Mutating a nanobody against the transposase YdaD

The target, YdaD from Actinomycetes (possibly a single domain of it): MDLSFFQSQTAQKLRAEGRAEGREEGREEGRAQARREDVLLLLDHRGVEVSEEERERVAGCRDLGTLDVWFARAVTAASAAEVLAGEVG

The starting nanobody: QVQLVESGGGLVQAGGSLRLSCAASRSDILVLYMGWYRQAPGKQRELVADIRLFGGTEYADSVKGRFTIARDNAKNTAYLQMNSLKPEDTAVYYCNAFIVSGGSSNLWGQGTQVTVSS

The predicted pose of the binder on its target:
């Protein structure tokens, strides 16, 4: 296994670029995780029951726009199904 | 209609402090999150800090440990305490809020200039 590639200046630039992209993606994922938690906390606070399937669907969503729509719906929805219904918009 | 009312900017020496305020203009709404973005000339707007309905916060790496965001839910107001200011903090700071008042809205303030001189 040749380690010289990892120590070259070109490989250092690629690793630095990869780390910067990774931090940017991690920050976006951190915001998505916060939104998922907020949706579920709001429904729990309101006493709206969330099935395991619905909980998994929230947990799997990575799109901040969709999570914001769900969060807003969670303010008044009568059920978790209403929160998660259809497309955003 | 809901508007965001911003205050607290200005000119300050490096190492100094400022406190920004942002208030939603109505009390009969729910603010799901609010915070600040900033934009320096020739640069993209970047998140500075936000605070969510249940108290969770997020900060840009460049401001962690120096800036603190808080909210007063009774007044639908957020505050950004900016300590240990540096010239690179110079920018227009825009309040941002995601609110529900029947429908949902993503709102932006008009912007507040913060200038940090060396």
């Amino acid at each position: 296994m040749d380690l010289s590639f990892f120590q070259s200046q070109t490989a250092q630039k690629l690793r630095a670029e990869g780390r910067a992209e990774g931090r940017e993606e991690g920050r976006e994922e951190g915001r998505a995780q916060a939104r998922r938690e907020d949706v579920l906390l709001l429904l729990d606070h309101r006493g709206v029951e969330v099935s395991e399937e619905e909980r998994e669907r929230v947990a799997g969503c990575r799109d901040l726009g969709t999570l914001d729509v769900w969060f807003a719906r969670a303010v008044t929805a009568a059920s978790a199904a209403e929160v998660l219904a259809g497309e955003v918009g | 209609q809901v508007q965001l009312v911003e205050s607290g900017g200005g000119l300050v020496q490096a190492g100094g402090s400022l406190r920004l305020s942002c208030a939603a203009s109505r009390s009969d709404i729910l603010v799901l999150y609010m915070g600040w973005y900033r934009q320096a000339p020739g640069k993209q707007r970047e998140l500075v800090a936000d605070i969510r309905l249940f108290g969770g916060t997020e900060y840009a790496d460049s401001v962690k440990g120096r800036f603190t965001i808080a909210r007063d839910n009774a007044k639908n107001t957020a505050y950004l305490q900016m300590n240990s200011l540096k010239p690179e903090d110079t920018a227009v700071y825009y309040c941002n809020a995601f609110i529900v008042s029947g429908g949902s809205s993503n709102l932006w303030g008009q912007g507040t200039q913060v200038t940090v001189s060396s």

The site is mostly helical. It offers hydrophobic side chains, including L41, L42, F71, A72 and V75, alongside the charged R27, R31, R35, D38 and D68. The starting nanobody meets it with all three CDR loops and a little framework. Both chains are numbered sequentially, so nanobody positions follow no antibody scheme.

All structures and binding outcomes here are computed, and none is measured. A script picks the mutations, always in the nanobody, and each mutant is built on and compared with the incumbent, the best design so far.

What does F to M at position 54 do? Prediction: the mutant underperforms in silico. F54, in CDR2, rests against the target's L41 and L42, and with methionine the model finds no reliable binding arrangement. Both side chains are hydrophobic, so the leucines may need the broad, rigid face of a ring.

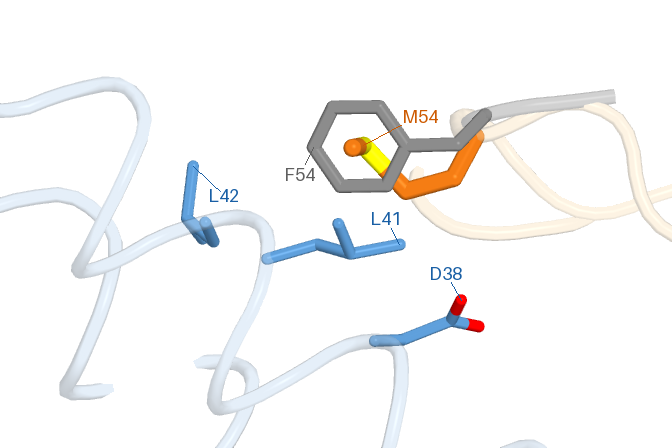
F to M at position 54 near target D38, L41 and L42, with the old side chain gray, the new one orange and target residues blue. In every panel, a dashed line is a polar contact in that particular model; the text counts only contacts that most of the models share.

How about L to F at position 53 with S to E at position 104? Prediction: the pair is expected to impair binding. L53 in CDR2 touches the target's F71, while S104 in CDR3 only grazes target A72. The mutant cannot be placed with confidence. A ring might crowd F71, or a charge might sit poorly beside alanine.

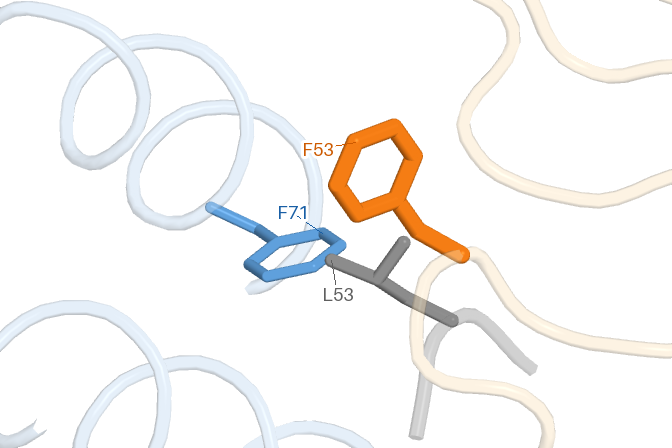
L to F at position 53, with target F71.

What happens with R to I at position 52 and E to Y at position 58? Prediction: binding is predicted to diminish sharply. In CDR2, R52 touches the target's A34 and forms a salt bridge with D38, though it lies near the like-charged R35. E58 lies against target R31. Both charges disappear together and no dependable complex emerges, so neither mutation can be blamed alone.

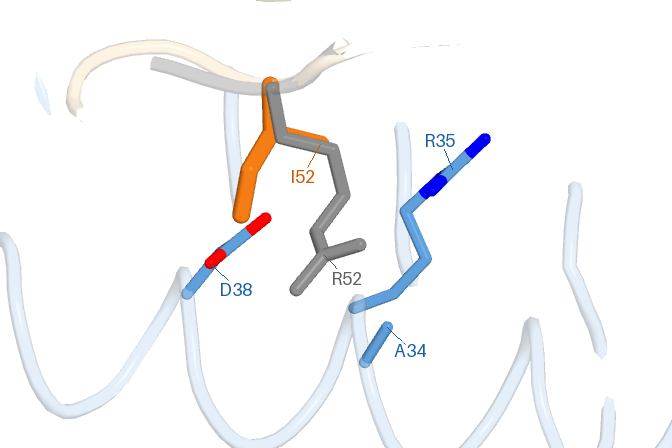
R to I at position 52, with target A34, R35 and D38.

Does I to V at position 29 matter? Prediction: the mutant performs about the same in silico, and the incumbent stays. Neither side chain at this CDR1 position keeps steady contact with the target. A salt bridge between framework D61 and target R27 disappears, which suggests it contributes little.

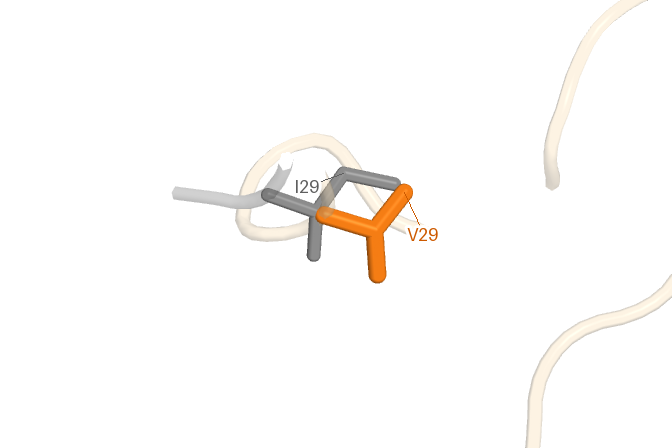
I to V at position 29, with no target residue close enough to draw.

What about F to N at position 98 plus S to Y at position 104? Prediction: together they are predicted to impair binding. F98 in CDR3 covers the target's D68 and A72, and a small polar amide would offer much less packing surface. Tyrosine also adds bulk at the interface's edge. With the mutant's placement uncertain, either could be responsible.

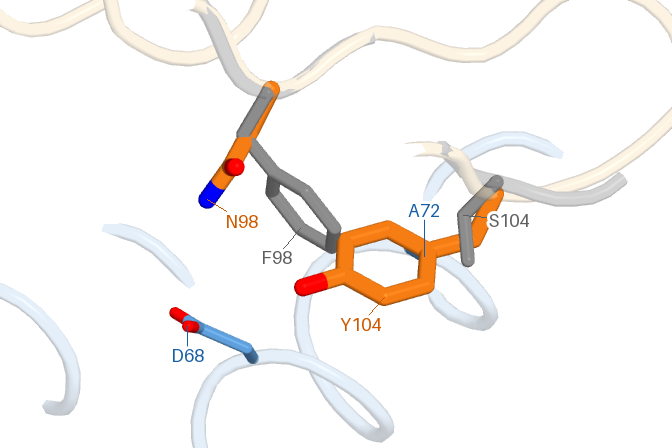
F to N at position 98 and S to Y at position 104, with target D68 and A72.

What follows from Y to F at position 33 and R to G at position 52? Prediction: the mutant outperforms in silico and becomes the incumbent. In CDR1, F33 loses the tyrosine's hydrogen bond to target D68, but still packs against R35 and D68 and now reaches F71. G52 gives up the salt bridge to target D38, and also removes a positive charge near R35.

Elsewhere, framework Y37 gains a hydrogen bond to target R31, framework L47 settles against that same arginine, and the backbone of L53 hydrogen-bonds to target D38. The nanobody's D61 loses its salt bridge. Glycine may let CDR2 sit closer, although this pair cannot apportion the credit.

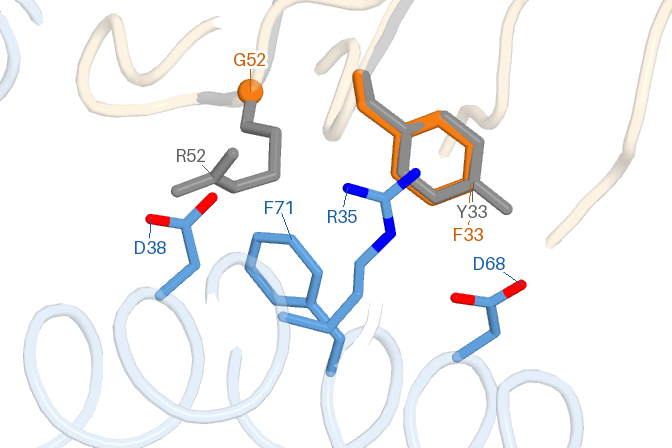
Y to F at position 33 and R to G at position 52, with target R35, D38, D68 and F71.

How do L to V at position 53 and G to E at position 55 fare? Prediction: they underperform badly in silico. In the incumbent, L53 touches the target's F6 and F71, and G55 brushes target R15. No convincing complex forms, despite the chance of a charge pair with R15. Valine may be too short, or the loop may need glycine's flexibility.

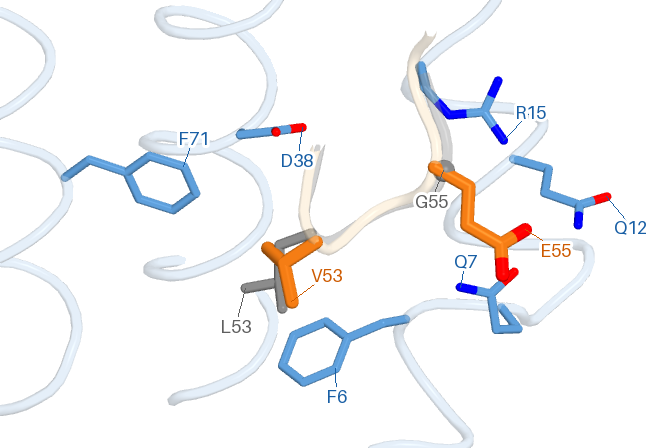
L to V at position 53 and G to E at position 55, with target F6, R15, D38 and F71.

And L to I at position 53 with F to D at position 54? Prediction: a large drop in binding is expected. F54 now contacts the target's F5, F6, D38, L41 and L42. Aspartate would put a negative charge among hydrophobic residues and beside another acid, while isoleucine reshapes the neighboring contact. These are inferences, since the mutant has no settled position.

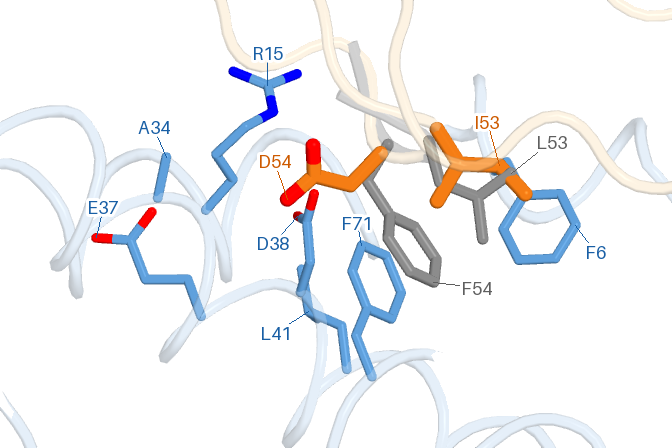
L to I at position 53 and F to D at position 54, with target F6, D38, L41 and F71.

What comes of L to V at position 32 and S to Q at position 104? Prediction: the pair is predicted to impair binding severely. L32 in CDR1 nestles against the target's F71 and A72, which the shorter valine may struggle to reach. Glutamine lengthens a side chain that also borders A72. The model cannot seat the mutant reliably.

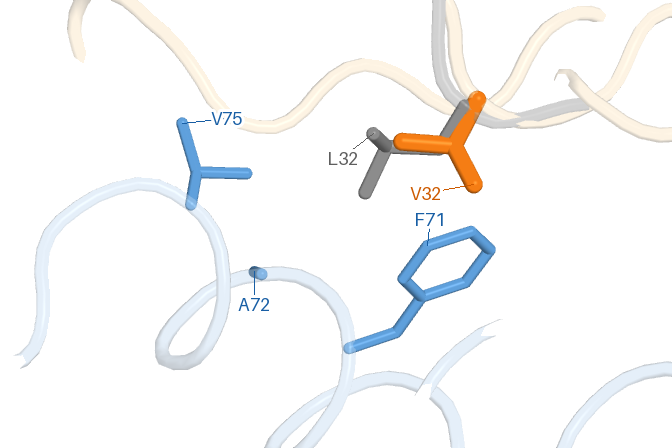
L to V at position 32, with target F71, A72 and V75.

What is the effect of G to F at position 52 with L to T at position 53? Prediction: the mutant falls far behind in silico. G52 just skims target D38, and a ring there may crowd the helix. Threonine offers the target's F6 and F71 a smaller, more polar partner than leucine. No trustworthy arrangement remains to separate these effects.

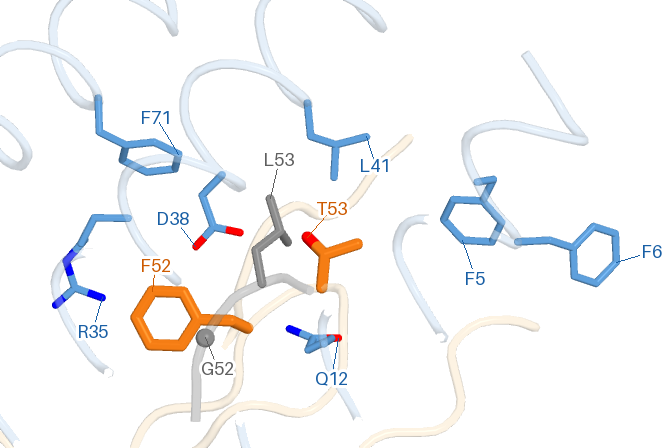
G to F at position 52 and L to T at position 53, with target F6, R35, D38 and F71.

How does L to F at position 32 work with T to M at position 57? Prediction: computed binding diminishes greatly, and the mutant's placement is unclear. T57 in CDR2 has no lasting target contact, so suspicion falls on the larger ring beside the target's F71 and A72. Methionine could still disturb its own loop.

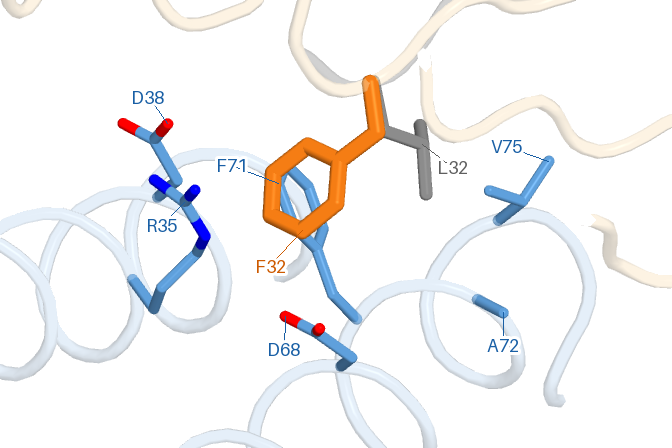
L to F at position 32, with target F71, A72 and V75.

What about L to M at position 53 and S to F at position 104? Prediction: the mutant strongly underperforms in silico. Methionine keeps position 53 hydrophobic but may fit the target's F6 and F71 less snugly, and phenylalanine adds bulk near target A72. Without a credible complex, the cause stays open.

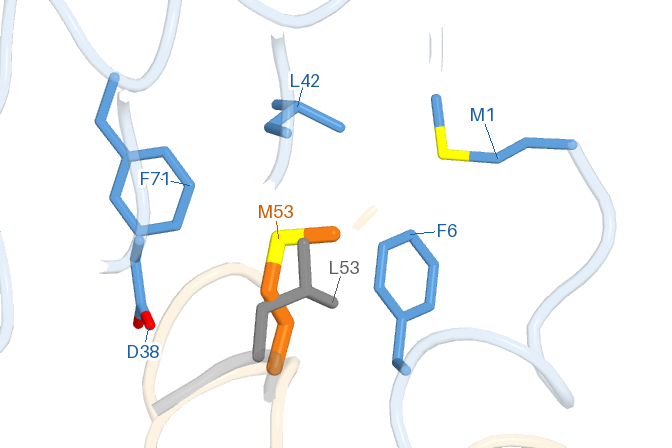
L to M at position 53, with target F6, D38 and F71.

What do L to D at position 32 and G to Y at position 55 do? Prediction: they are expected to diminish binding markedly, and no firm placement emerges. Aspartate would trade leucine's packing on the target's F71 and A72 for a charge that is costly to bury. Tyrosine replaces a flexible glycine near target R15, which may strain CDR2.

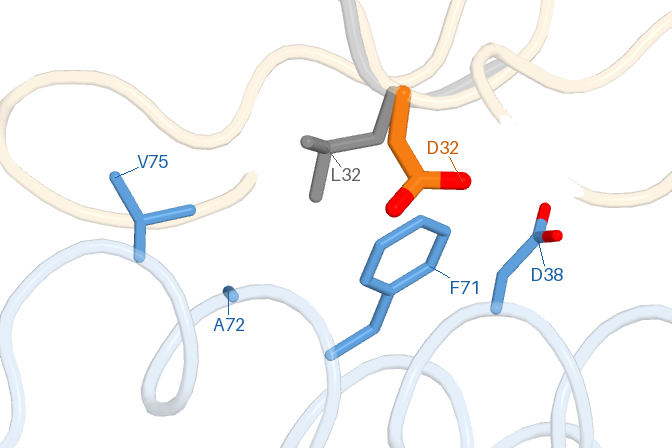
L to D at position 32, with target D38, F71, A72 and V75.

What happens with G to R at position 56 and N to H at position 106? Prediction: the pair is predicted to boost binding, and both mutations join the incumbent. In CDR2, G56 only brushes target R15, whereas R56 lies against target A34. In CDR3, N106 has no consistent contact, whereas H106 hydrogen-bonds to target D68. Each turns a little-used position into a contact, and either or both may account for the gain.

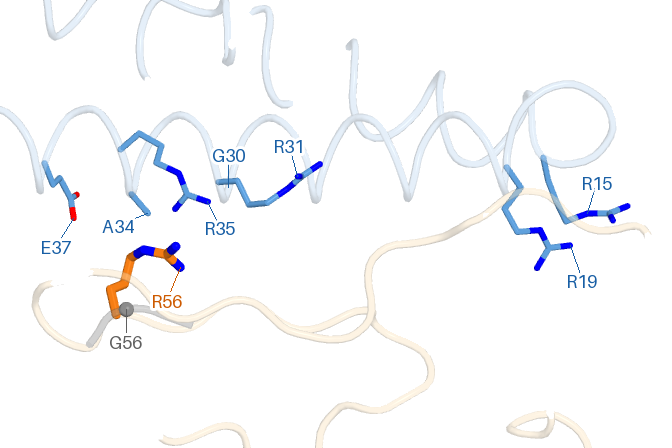
G to R at position 56, with target R15, A34 and E37.

How does D to L at position 50 fare? Prediction: this single mutation is predicted to impair binding heavily. D50 in CDR2 lies against target R31 and forms a salt bridge with R35, while leucine hardly reaches either. The nanobody shifts, F33 loses target F71, and the L53 backbone loses its hydrogen bond to target D38. The acid appears to anchor the surrounding interface.

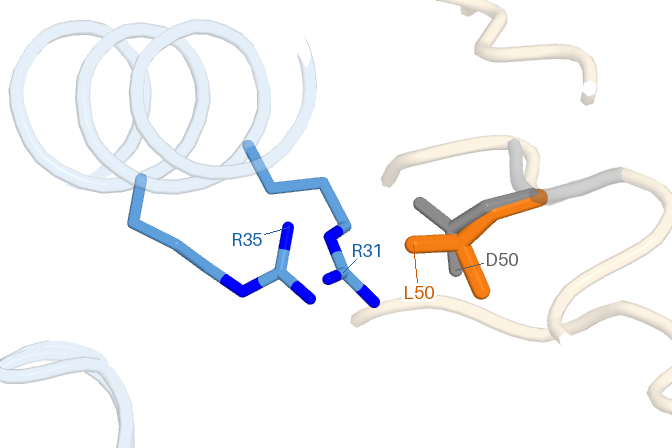
D to L at position 50, with target R31 and R35.

And L to R at position 32 with D to Y at position 50? Prediction: the mutant underperforms by a wide margin in silico, with no reliable binding geometry. Tyrosine removes the salt bridge to target R35, a loss that also accompanies leucine at position 50. Arginine brings a long, charged side chain to the target's hydrophobic F71 and A72, possibly adding to the cost.

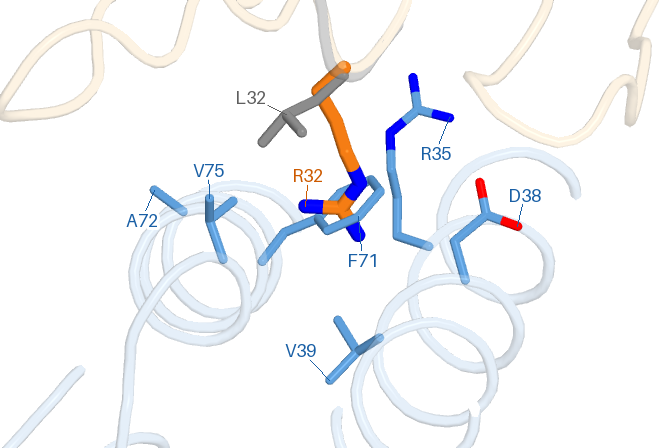
L to R at position 32, with target R35, D38, F71 and A72.

What follows from F to I at position 54 and R to T at position 56? Prediction: modelled binding drops steeply. Isoleucine removes the ring that covers the target's D38, L41 and L42, and threonine may fall short of target A34. The mutant's position is unresolved, but the result fits a preference for phenylalanine at position 54.

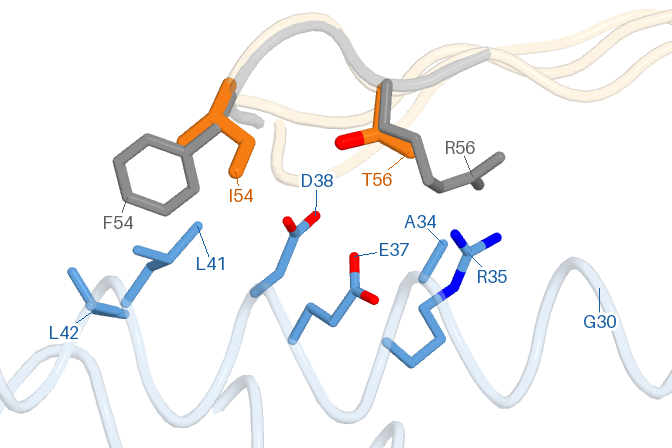
F to I at position 54 and R to T at position 56, with target A34, D38, L41 and L42.

What does F to Y at position 33 do? Prediction: it is predicted to improve binding, and the mutant becomes the incumbent. The nanobody shifts, the ring keeps its contacts with the target's R35, D68 and F71, and the restored hydroxyl hydrogen-bonds to D68. Since tyrosine does better here, the earlier gain probably came from glycine at position 52, though the background has changed since.

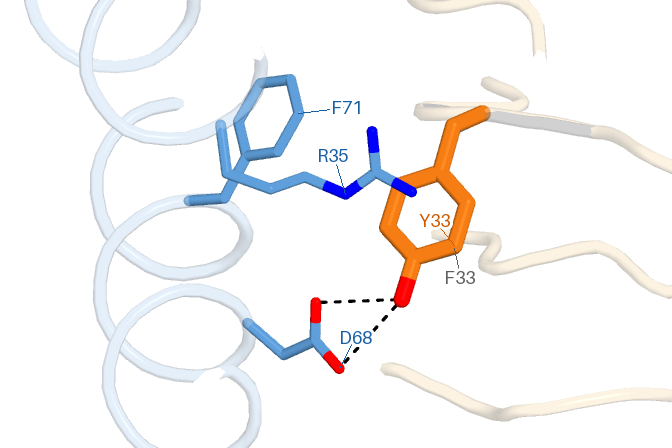
F to Y at position 33, with target R35, D68 and F71.

Does S to N at position 104 make a difference? Prediction: the mutant underperforms in silico, so serine stays. Asparagine packs against target A72, which serine only grazes, so the contacts do not explain the loss. More contact is not automatically an advantage.

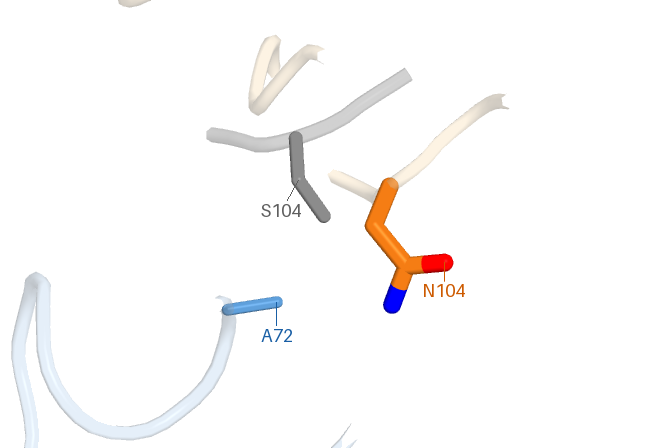
S to N at position 104, with target A72.

The best design overall carries R to G at position 52, G to R at position 56 and N to H at position 106. It far outperforms the starting nanobody in silico, and its interface is modelled with confidence.

Its sequence: QVQLVESGGGLVQAGGSLRLSCAASRSDILVLYMGWYRQAPGKQRELVADIGLFGRTEYADSVKGRFTIARDNAKNTAYLQMNSLKPEDTAVYYCNAFIVSGGSSHLWGQGTQVTVSS

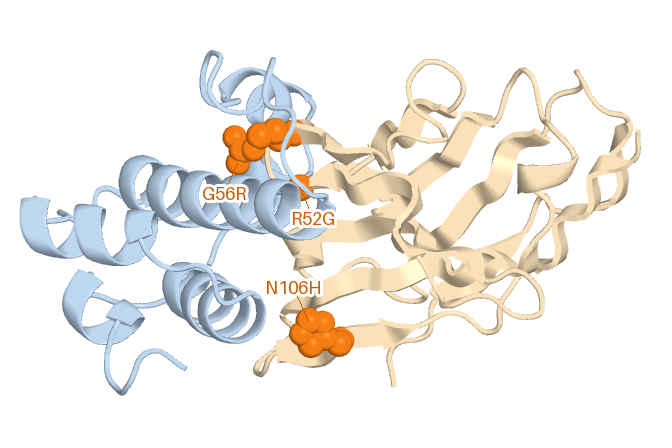
The final complex, with the target pale blue, the nanobody pale orange and side chains that differ from the start as orange spheres.

The predictions favor a hydrophobic center with well-matched polar partners around it. Keep the nanobody's F54 on the target's L41 and L42, and its L32 and L53 on target F71. Every mutant changing those leucines does worse, although each carries a second mutation. The nanobody's F98 and V100 cover target A72, and its L30 meets target F6 and V75.

Among polar contacts, the clearest preferences are aspartate at position 50, pairing with target R35, and tyrosine at position 33, hydrogen-bonding to target D68. H106 also bonds to D68, and R56 forms a salt bridge with target E37 in the final complex, though their benefit is only shown jointly. Glycine appears to suit position 52, perhaps by letting the L53 backbone reach target D38. The framework helps too, with Y37 and L47 meeting target R31.

On these predictions, avoid removing the acid at position 50 or the ring at position 54, and be wary of charges on the hydrophobic patch. Larger residues at positions 52, 55 and 104 bring no improvement in any mutant tried.